The target was a lipocalin/fatty-acid binding family protein from Streptomyces.

Target sequence: MQNSKWDLASSPDDPAWDTFLTAMGVSETHRKKLAKIRPSEELRISGNVWTLTTRSELGDHEITFTLGEPVPATILYGGPDGTTVFTKDGGNKLVQTFRFEGKTATIIREYSNGRMKVSCATNGVSAERWYTGG

Starting nanobody, numbered sequentially rather than by an antibody scheme: DVQLVESGGGSVQAGGSLRLSCAASGRTSNIDYLAWFRQAPGKEREFVVAIFRSVDLISYADSVKGRFTISVDNAKDTVYLQMNSLKPEDTAVYYCAAEVWNSSTGKWEYYWGLGTQVTVSS

This is the structural model for those sequences.
Amino acid sequence: MQNSKWDLASSPDDPAWDTFLTAMGVSETHRKKLAKIRPSEELRISGNVWTLTTRSELGDHEITFTLGEPVPATILYGGPDGTTVFTKDGGNKLVQTFRFEGKTATIIREYSNGRMKVSCATNGVSAERWYTGG
Amino acid sequence: DVQLVESGGGSVQAGGSLRLSCAASGRTSNIDYLAWFRQAPGKEREFVVAIFRSVDLISYADSVKGRFTISVDNAKDTVYLQMNSLKPEDTAVYYCAAEVWNSSTGKWEYYWGLGTQVTVSS
Repeated sequence: MQNSKWDLASSPDDPAWDTFLTAMGVSETHRKKLAKIRPSEELRISGNVWTLTTRSELGDHEITFTLGEPVPATILYGGPDGTTVFTKDGGNKLVQTFRFEGKTATIIREYSNGRMKVSCATNGVSAERWYTGG
Repeated sequence: DVQLVESGGGSVQAGGSLRLSCAASGRTSNIDYLAWFRQAPGKEREFVVAIFRSVDLISYADSVKGRFTISVDNAKDTVYLQMNSLKPEDTAVYYCAAEVWNSSTGKWEYYWGLGTQVTVSS
């Protein structure tokens, strides 16, 4: 897993994604804005310090972390504050668990040649998105 | 207040097995995240394995996957690490960590044990 930059390639206006955002507590007003944007993600790794940056017309968001150590975060535009933990599963999966308001969400990023798949799940609801880049 | 106490470390020949325990005491009813880390001499502490009990998710570091198994005994508030097929590079102090809800502050708190030594001879 290496420094990389990714642009959303799947539809931002997807019913499964909207349902996931609803389960995360994102208001209809914020979900309508999110349905119109194509964010990018940048992963940077320097020793034990990882930085994940999401950029869009709605602003930039950055999380700096060490694998396995919880950090406070807001991970969604219009979403709740919580704590997040990043771990790895194999060479190509970055596993993120986010804890908020007595709930847990999982966000699994699977990196391959030119493609990153993001699988999100919380409380029985799931969505997939995918990005292109490298 | 929460305390984590590791045990089960020791010396073993390469190819051998050890089972580590991490006993939690104090305010343990709200523990969900449990993890093992290790630190070899002169190295930075590294992630080994974690379990998120509320979502039944277990994540292993690549270097231990297939050889190490985490498990939890909820009745004893104890997490275990079964280490098989041990290698000299597994030599380290092993630490248990937990994230615990604190109702007084409304925040999750992160606790570390003091560690247990594992030595694997070639």

All structures and binding outcomes described here were predicted by computation, and none was measured in an experiment.

The first variant combined Phe52Ser and Val55Ala in CDR2, and predicted binding was greatly reduced relative to the starting design. Phe52 had rested on the target's strand residues Val85 and Thr97, and Val55 against its Thr104. The variant could not be placed on the target with confidence. Lost nonpolar contact was a plausible cause, though the two mutations could not be judged separately. The starting design remained the incumbent.

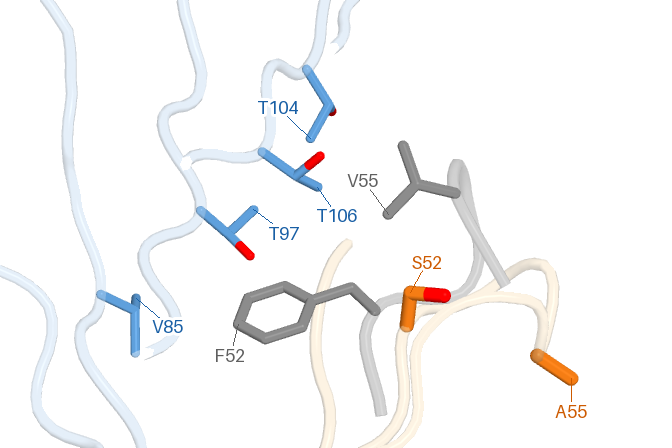
Phe52Ser and Val55Ala laid onto the earlier design's pose, with old side chains in gray, new ones in orange, and target Val85, Thr97, Thr104 and Thr106 in blue. These views use one predicted model apiece and draw its polar contacts as dashes; the text counts only contacts that most of the models share.

Tyr33Ser in CDR1 with Tyr110Ala in CDR3 also gave a large predicted loss. Both tyrosines had gripped one target loop, hydrogen bonding to the backbone of Gly68 and lying against Pro70. Tyr33 also reached target Val85, and Tyr110 target Glu69. Such short replacements presumably could not span the gap, and no reliable pose emerged.

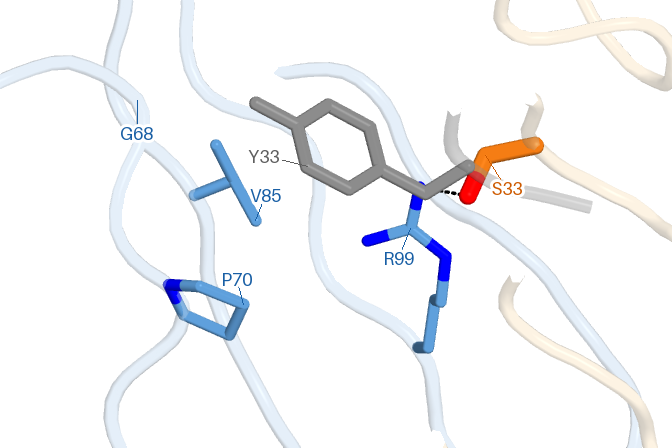
Tyr33Ser beside target Gly68, Pro70, Val85 and Arg99.

At the same positions, Tyr33Trp with Tyr110His was predicted to diminish binding, though less severely. Both side chains stayed aromatic, yet the binding mode was again uncertain. Ring shape, or the hydrogen bond to target Gly68, seemed to matter at one site at least.

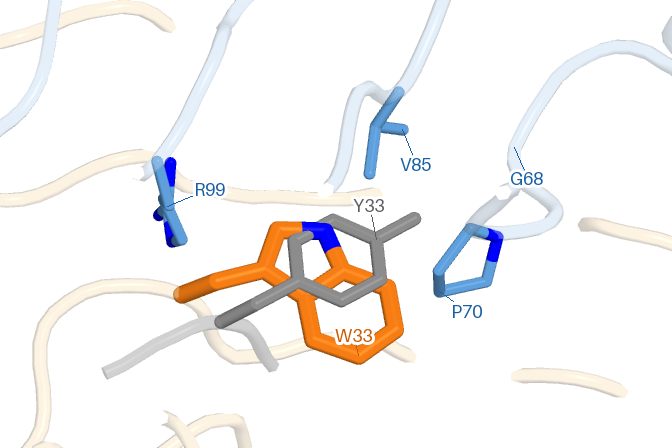
Tyr33Trp with Gly68, Pro70, Val85 and Arg99 of the target.

Tyr33Lys, made alone, was predicted to be highly damaging. No dependable complex was obtained, and this time the loss could be assigned to binder position 33. Lysine has length, but it probably could not replace a flat ring lying over target Pro70 and Val85 while holding a hydroxyl toward the loop backbone.

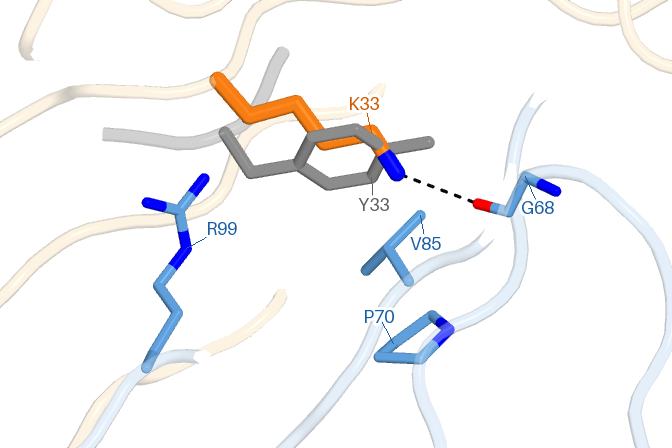
Tyr33Lys near target Gly68, Pro70, Val85 and Arg99.

Trp101Tyr in CDR3 left predicted binding essentially unchanged. Neither ring made a persistent contact with the target in this background, so the exchange apparently had little to act on. It was not carried forward.

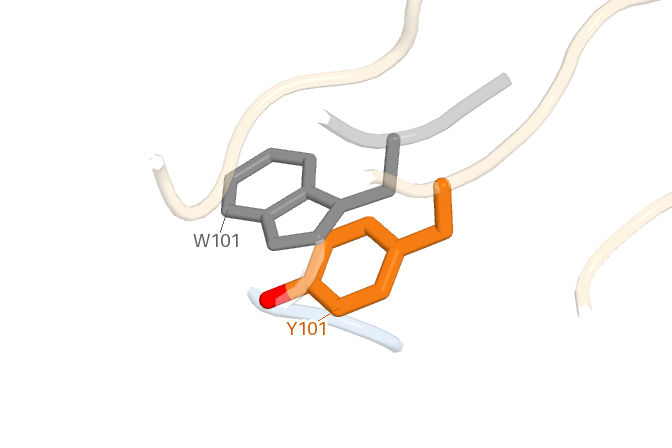
Trp101Tyr, with no target residue close enough to be drawn.

Ser54Phe in CDR2 was predicted to be tolerated, without a clear gain. The serine had hydrogen bonded to target Thr104, whereas the phenylalanine only grazed that residue. This suggested that the bond was dispensable and that a large side chain found room there but little to lean on. The incumbent kept its serine.

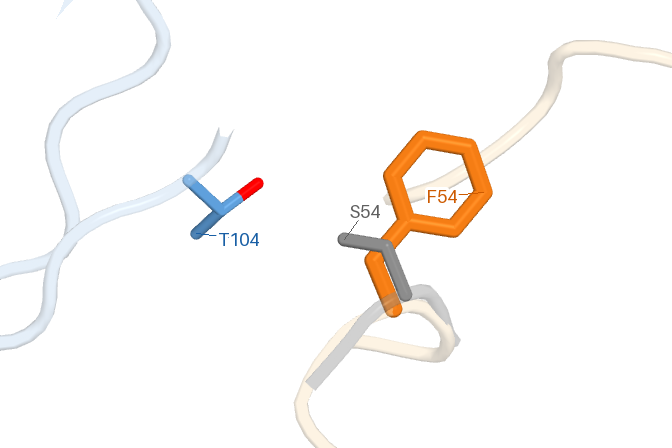
Ser54Phe next to target Thr104.

With Tyr110Pro, predicted binding stayed about level with the incumbent's. Proline gave up the hydrogen bond to target Gly68 and the packing against Glu69 and Pro70, and formed no lasting contact of its own, while binder Tyr33 gained contact with target Arg99. For all its interactions, Tyr110 seemed to bring little net benefit, which pointed toward position 33 as the main source of loss when both tyrosines had been replaced. Proline was not adopted.

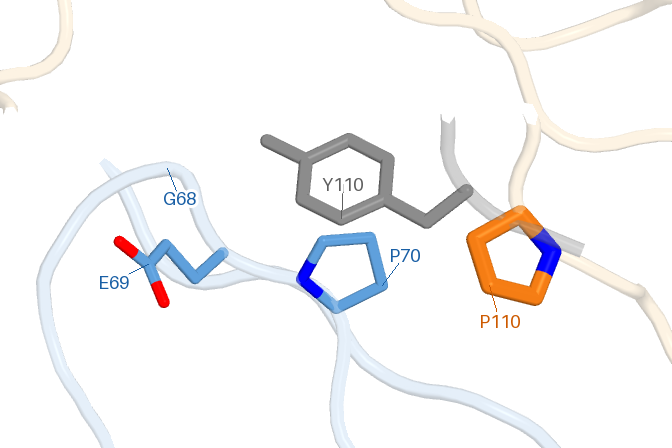
Tyr110Pro alongside target Gly68, Glu69 and Pro70.

Pairing Phe52Gly with Ser54Ile sharply reduced predicted binding. The mutations removed the ring that had covered target Val85 and Thr97 and the hydroxyl that had bonded to Thr104, and the nanobody had no well-defined placement. Since position 54 had already accepted phenylalanine, the glycine was the likelier culprit, through lost packing or a looser CDR2, although isoleucine was never tested alone.

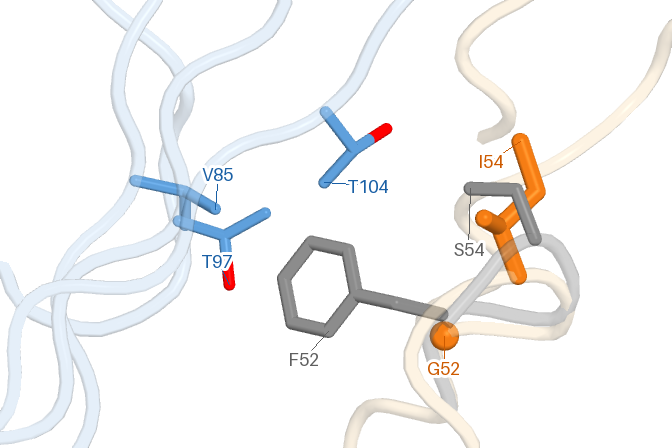
Phe52Gly and Ser54Ile with target Val85, Thr97 and Thr104.

Phe52Leu by itself produced a predicted loss. The modelled complex was too uncertain to show what the leucine touched. In this background, hydrophobicity alone was apparently insufficient, perhaps because a branched side chain covered target Val85 and Thr97 less well than a flat ring.

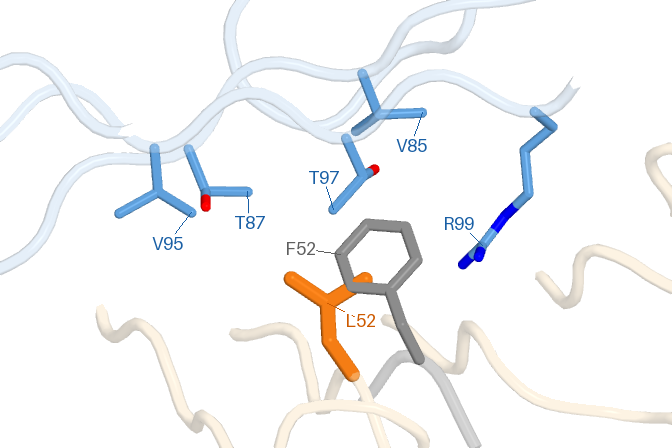
Phe52Leu among target Val85, Thr87, Val95, Thr97 and Arg99.

The next variant joined Asn30Gly in CDR1 to Tyr110Pro, and the pair was predicted to be roughly neutral. Binder position 30 had no stable contact as either residue, and proline again surrendered the tyrosine's hold on the target loop from Gly68 to Pro70. The result echoed that of proline alone, and the starting design stayed the incumbent.

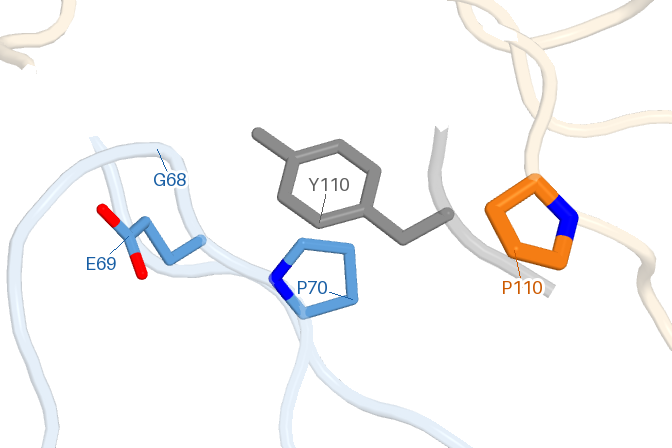
Tyr110Pro in the double mutant, with target Gly68, Glu69 and Pro70.

Tyr110Leu gave a large predicted gain. Leucine kept the packing against target Pro70 while dropping the Gly68 hydrogen bond and the contact with Glu69. A compact aliphatic group may have fitted the proline ring without the cost of burying a hydroxyl, supplying a contact that binder Pro110 had lacked. The contacts alone did not explain the size of the gain. This variant became the incumbent.

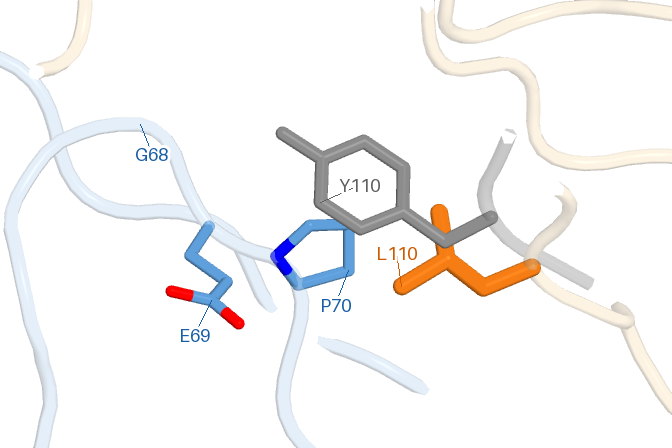
Tyr110Leu beside target Gly68, Glu69 and Pro70.

On that background, Phe52Ser in CDR2 with Trp108Tyr in CDR3 was predicted to boost binding. Ser52 traded the ring's packing on target Val85 and Thr97 for a hydrogen bond to target Arg99. Trp108 had contacted only that arginine, whereas Tyr108 lay against the target's Thr83, Arg99 and Phe100 and hydrogen bonded to the backbone of its Phe100 and Gly102. Elsewhere, binder Tyr33 gained packing on target Arg99, and binder Glu99 on target Thr83.

Every earlier variant lacking Phe52 had fared worse, so the ring's value seemed to depend on its replacement and its surroundings. The smaller, hydroxyl-bearing Tyr108 may have reached exposed target backbone well enough to compensate, or Ser52 may have helped in its own right. Neither mutation was isolated, and both passed into the new incumbent.

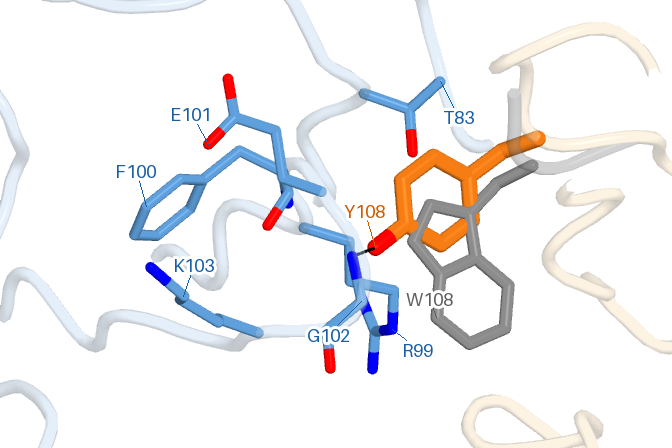
Trp108Tyr with target Thr83, Arg99, Phe100, Glu101, Gly102 and Lys103.

Predicted binding fell steeply with Tyr33Asp. By now the tyrosine touched target Pro70, Val85 and Arg99 while bonding to the Gly68 backbone, and without it no convincing pose was found. A carboxylate might have been expected to suit the nearby arginine, but it presumably could not make up for the ring's reach and surface. Neither charge had substituted for this tyrosine.

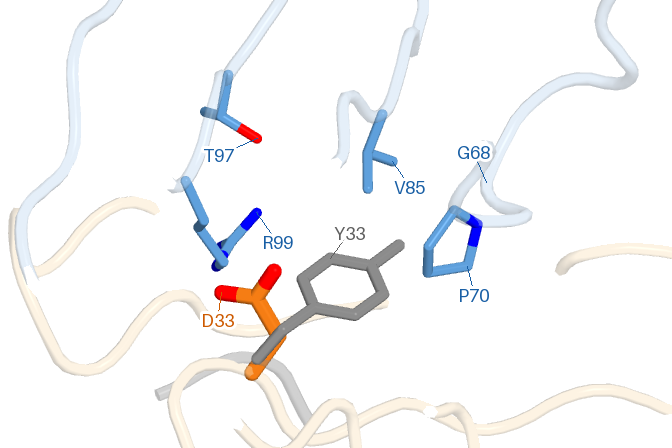
Tyr33Asp laid onto the earlier design's pose, with target Gly68, Pro70, Val85, Thr97 and Arg99.

Leu57Arg in CDR2 was predicted to be damaging. Leucine had only brushed target Val95 and Thr97, and arginine made fuller contact with Val95. However, binder Asp32 lost a hydrogen bond to target Thr104, and binder Tyr108 lost its packing on target Phe100. Accommodating the long, charged side chain may have shifted the nanobody at the expense of more useful contacts. Leucine was retained.

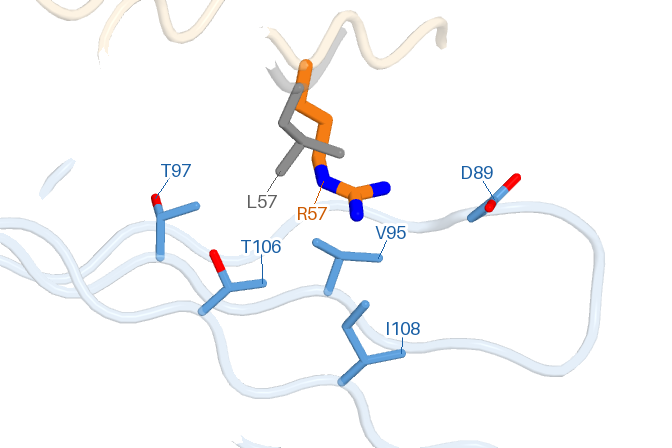
Leu57Arg near target Asp89, Val95, Thr97, Thr106 and Ile108.

Trp101Tyr was then tried on the current incumbent, and predicted binding improved. Unlike in the starting design, binder Trp101 already rested against target Glu101, and the tyrosine kept that contact and extended it to target Gly102. The intervening mutations had probably brought this part of CDR3 closer to the target loop, so that a formerly neutral exchange now mattered. The variant took over as incumbent.

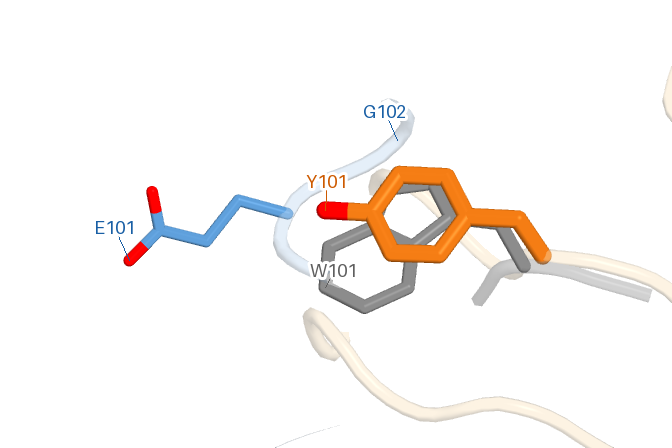
Trp101Tyr beside target Glu101 and Gly102.

Val55Ala, this time alone, caused a large predicted loss. The valine had sat against target Thr104 and Thr106, and the alanine variant could not be positioned reliably. Valine's branches probably matched the methyl-bearing faces of those threonines. This suggested that Val55Ala could have accounted for much of the first variant's loss, although the backgrounds differed.

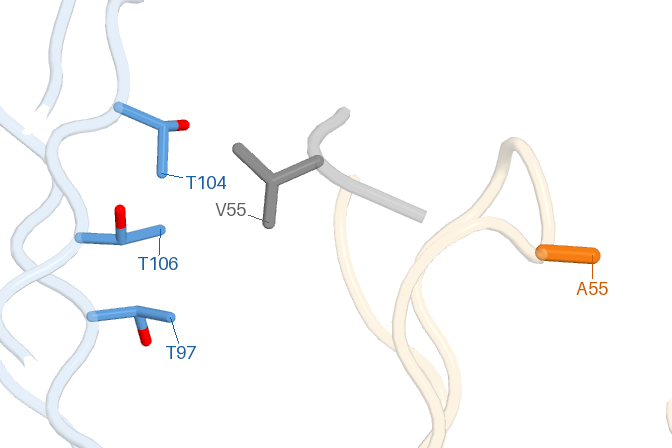
Val55Ala laid onto the earlier design's pose, with target Thr97, Thr104 and Thr106.

Asp32Tyr in CDR1 was predicted to diminish binding severely. The aspartate had formed a salt bridge with target Arg99 and a hydrogen bond with target Thr104, while tyrosine merely leaned on the arginine. Binder Ser52 also lost its bond to that arginine, and binder Val55 and Leu57 lost their contacts with target Thr106 and Val95, respectively. The small acid seemed to hold the arginine in place and help CDR2 seat beside it, and the incumbent kept it.

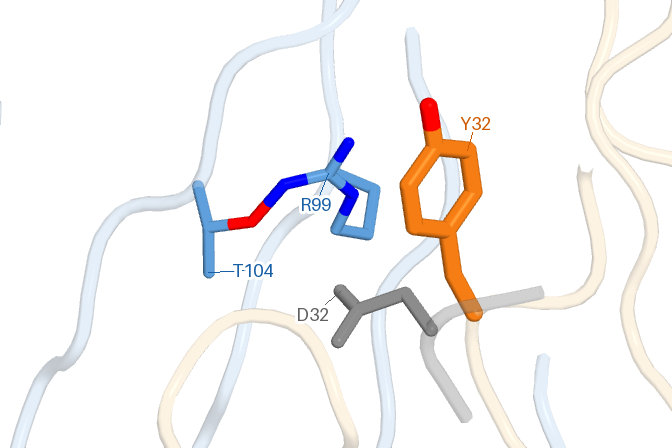
Asp32Tyr with target Arg99 and Thr104.

The best design overall carried Phe52Ser, Trp101Tyr, Trp108Tyr and Tyr110Leu. Its predicted binding was greatly improved over the start, and its interface was modelled with confidence.

Final sequence: DVQLVESGGGSVQAGGSLRLSCAASGRTSNIDYLAWFRQAPGKEREFVVAISRSVDLISYADSVKGRFTISVDNAKDTVYLQMNSLKPEDTAVYYCAAEVYNSSTGKYELYWGLGTQVTVSS

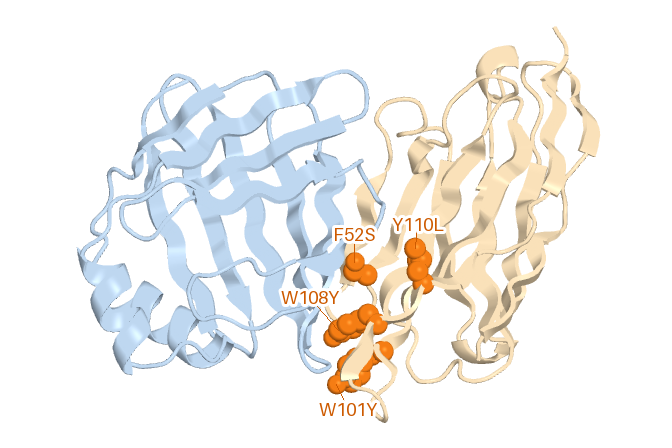
The whole final complex, with the target in pale blue, the binder in pale orange, and side chains that differ from the start as orange spheres.

Taken together, the predictions favored a binder anchored by tyrosine at 33, spanning target Gly68, Pro70, Val85 and Arg99; a small acid at 32, paired with target Arg99; and a branched nonpolar side chain, valine, at 55 over target Thr104 and Thr106. In CDR3 they favored leucine at 110 against target Pro70 and tyrosine at 101 against target Glu101 and Gly102. Tyrosine at 108, bonding to target backbone, and serine at 52, bonding to target Arg99, were supported only as a pair.

Other modelled contacts were never tested by mutation. The binder's framework Phe37 and Phe47 covered the target loop around Gly68, its Ser59 and Glu99 hydrogen bonded to target Thr87 and Thr83, and its Arg45, Asp62 and Lys65 formed salt bridges with target Glu69, Lys88 and Asp89, respectively.

Binder positions 30 and 54 appeared permissive on limited evidence. The predictions disfavored a charge at 33, a bulky aromatic at 32, alanine at 55, arginine at 57, and removal of Phe52 in the starting background. They also favored retrying a mutation once its neighbors had changed, since Trp101Tyr was predicted to be advantageous only in the later interface.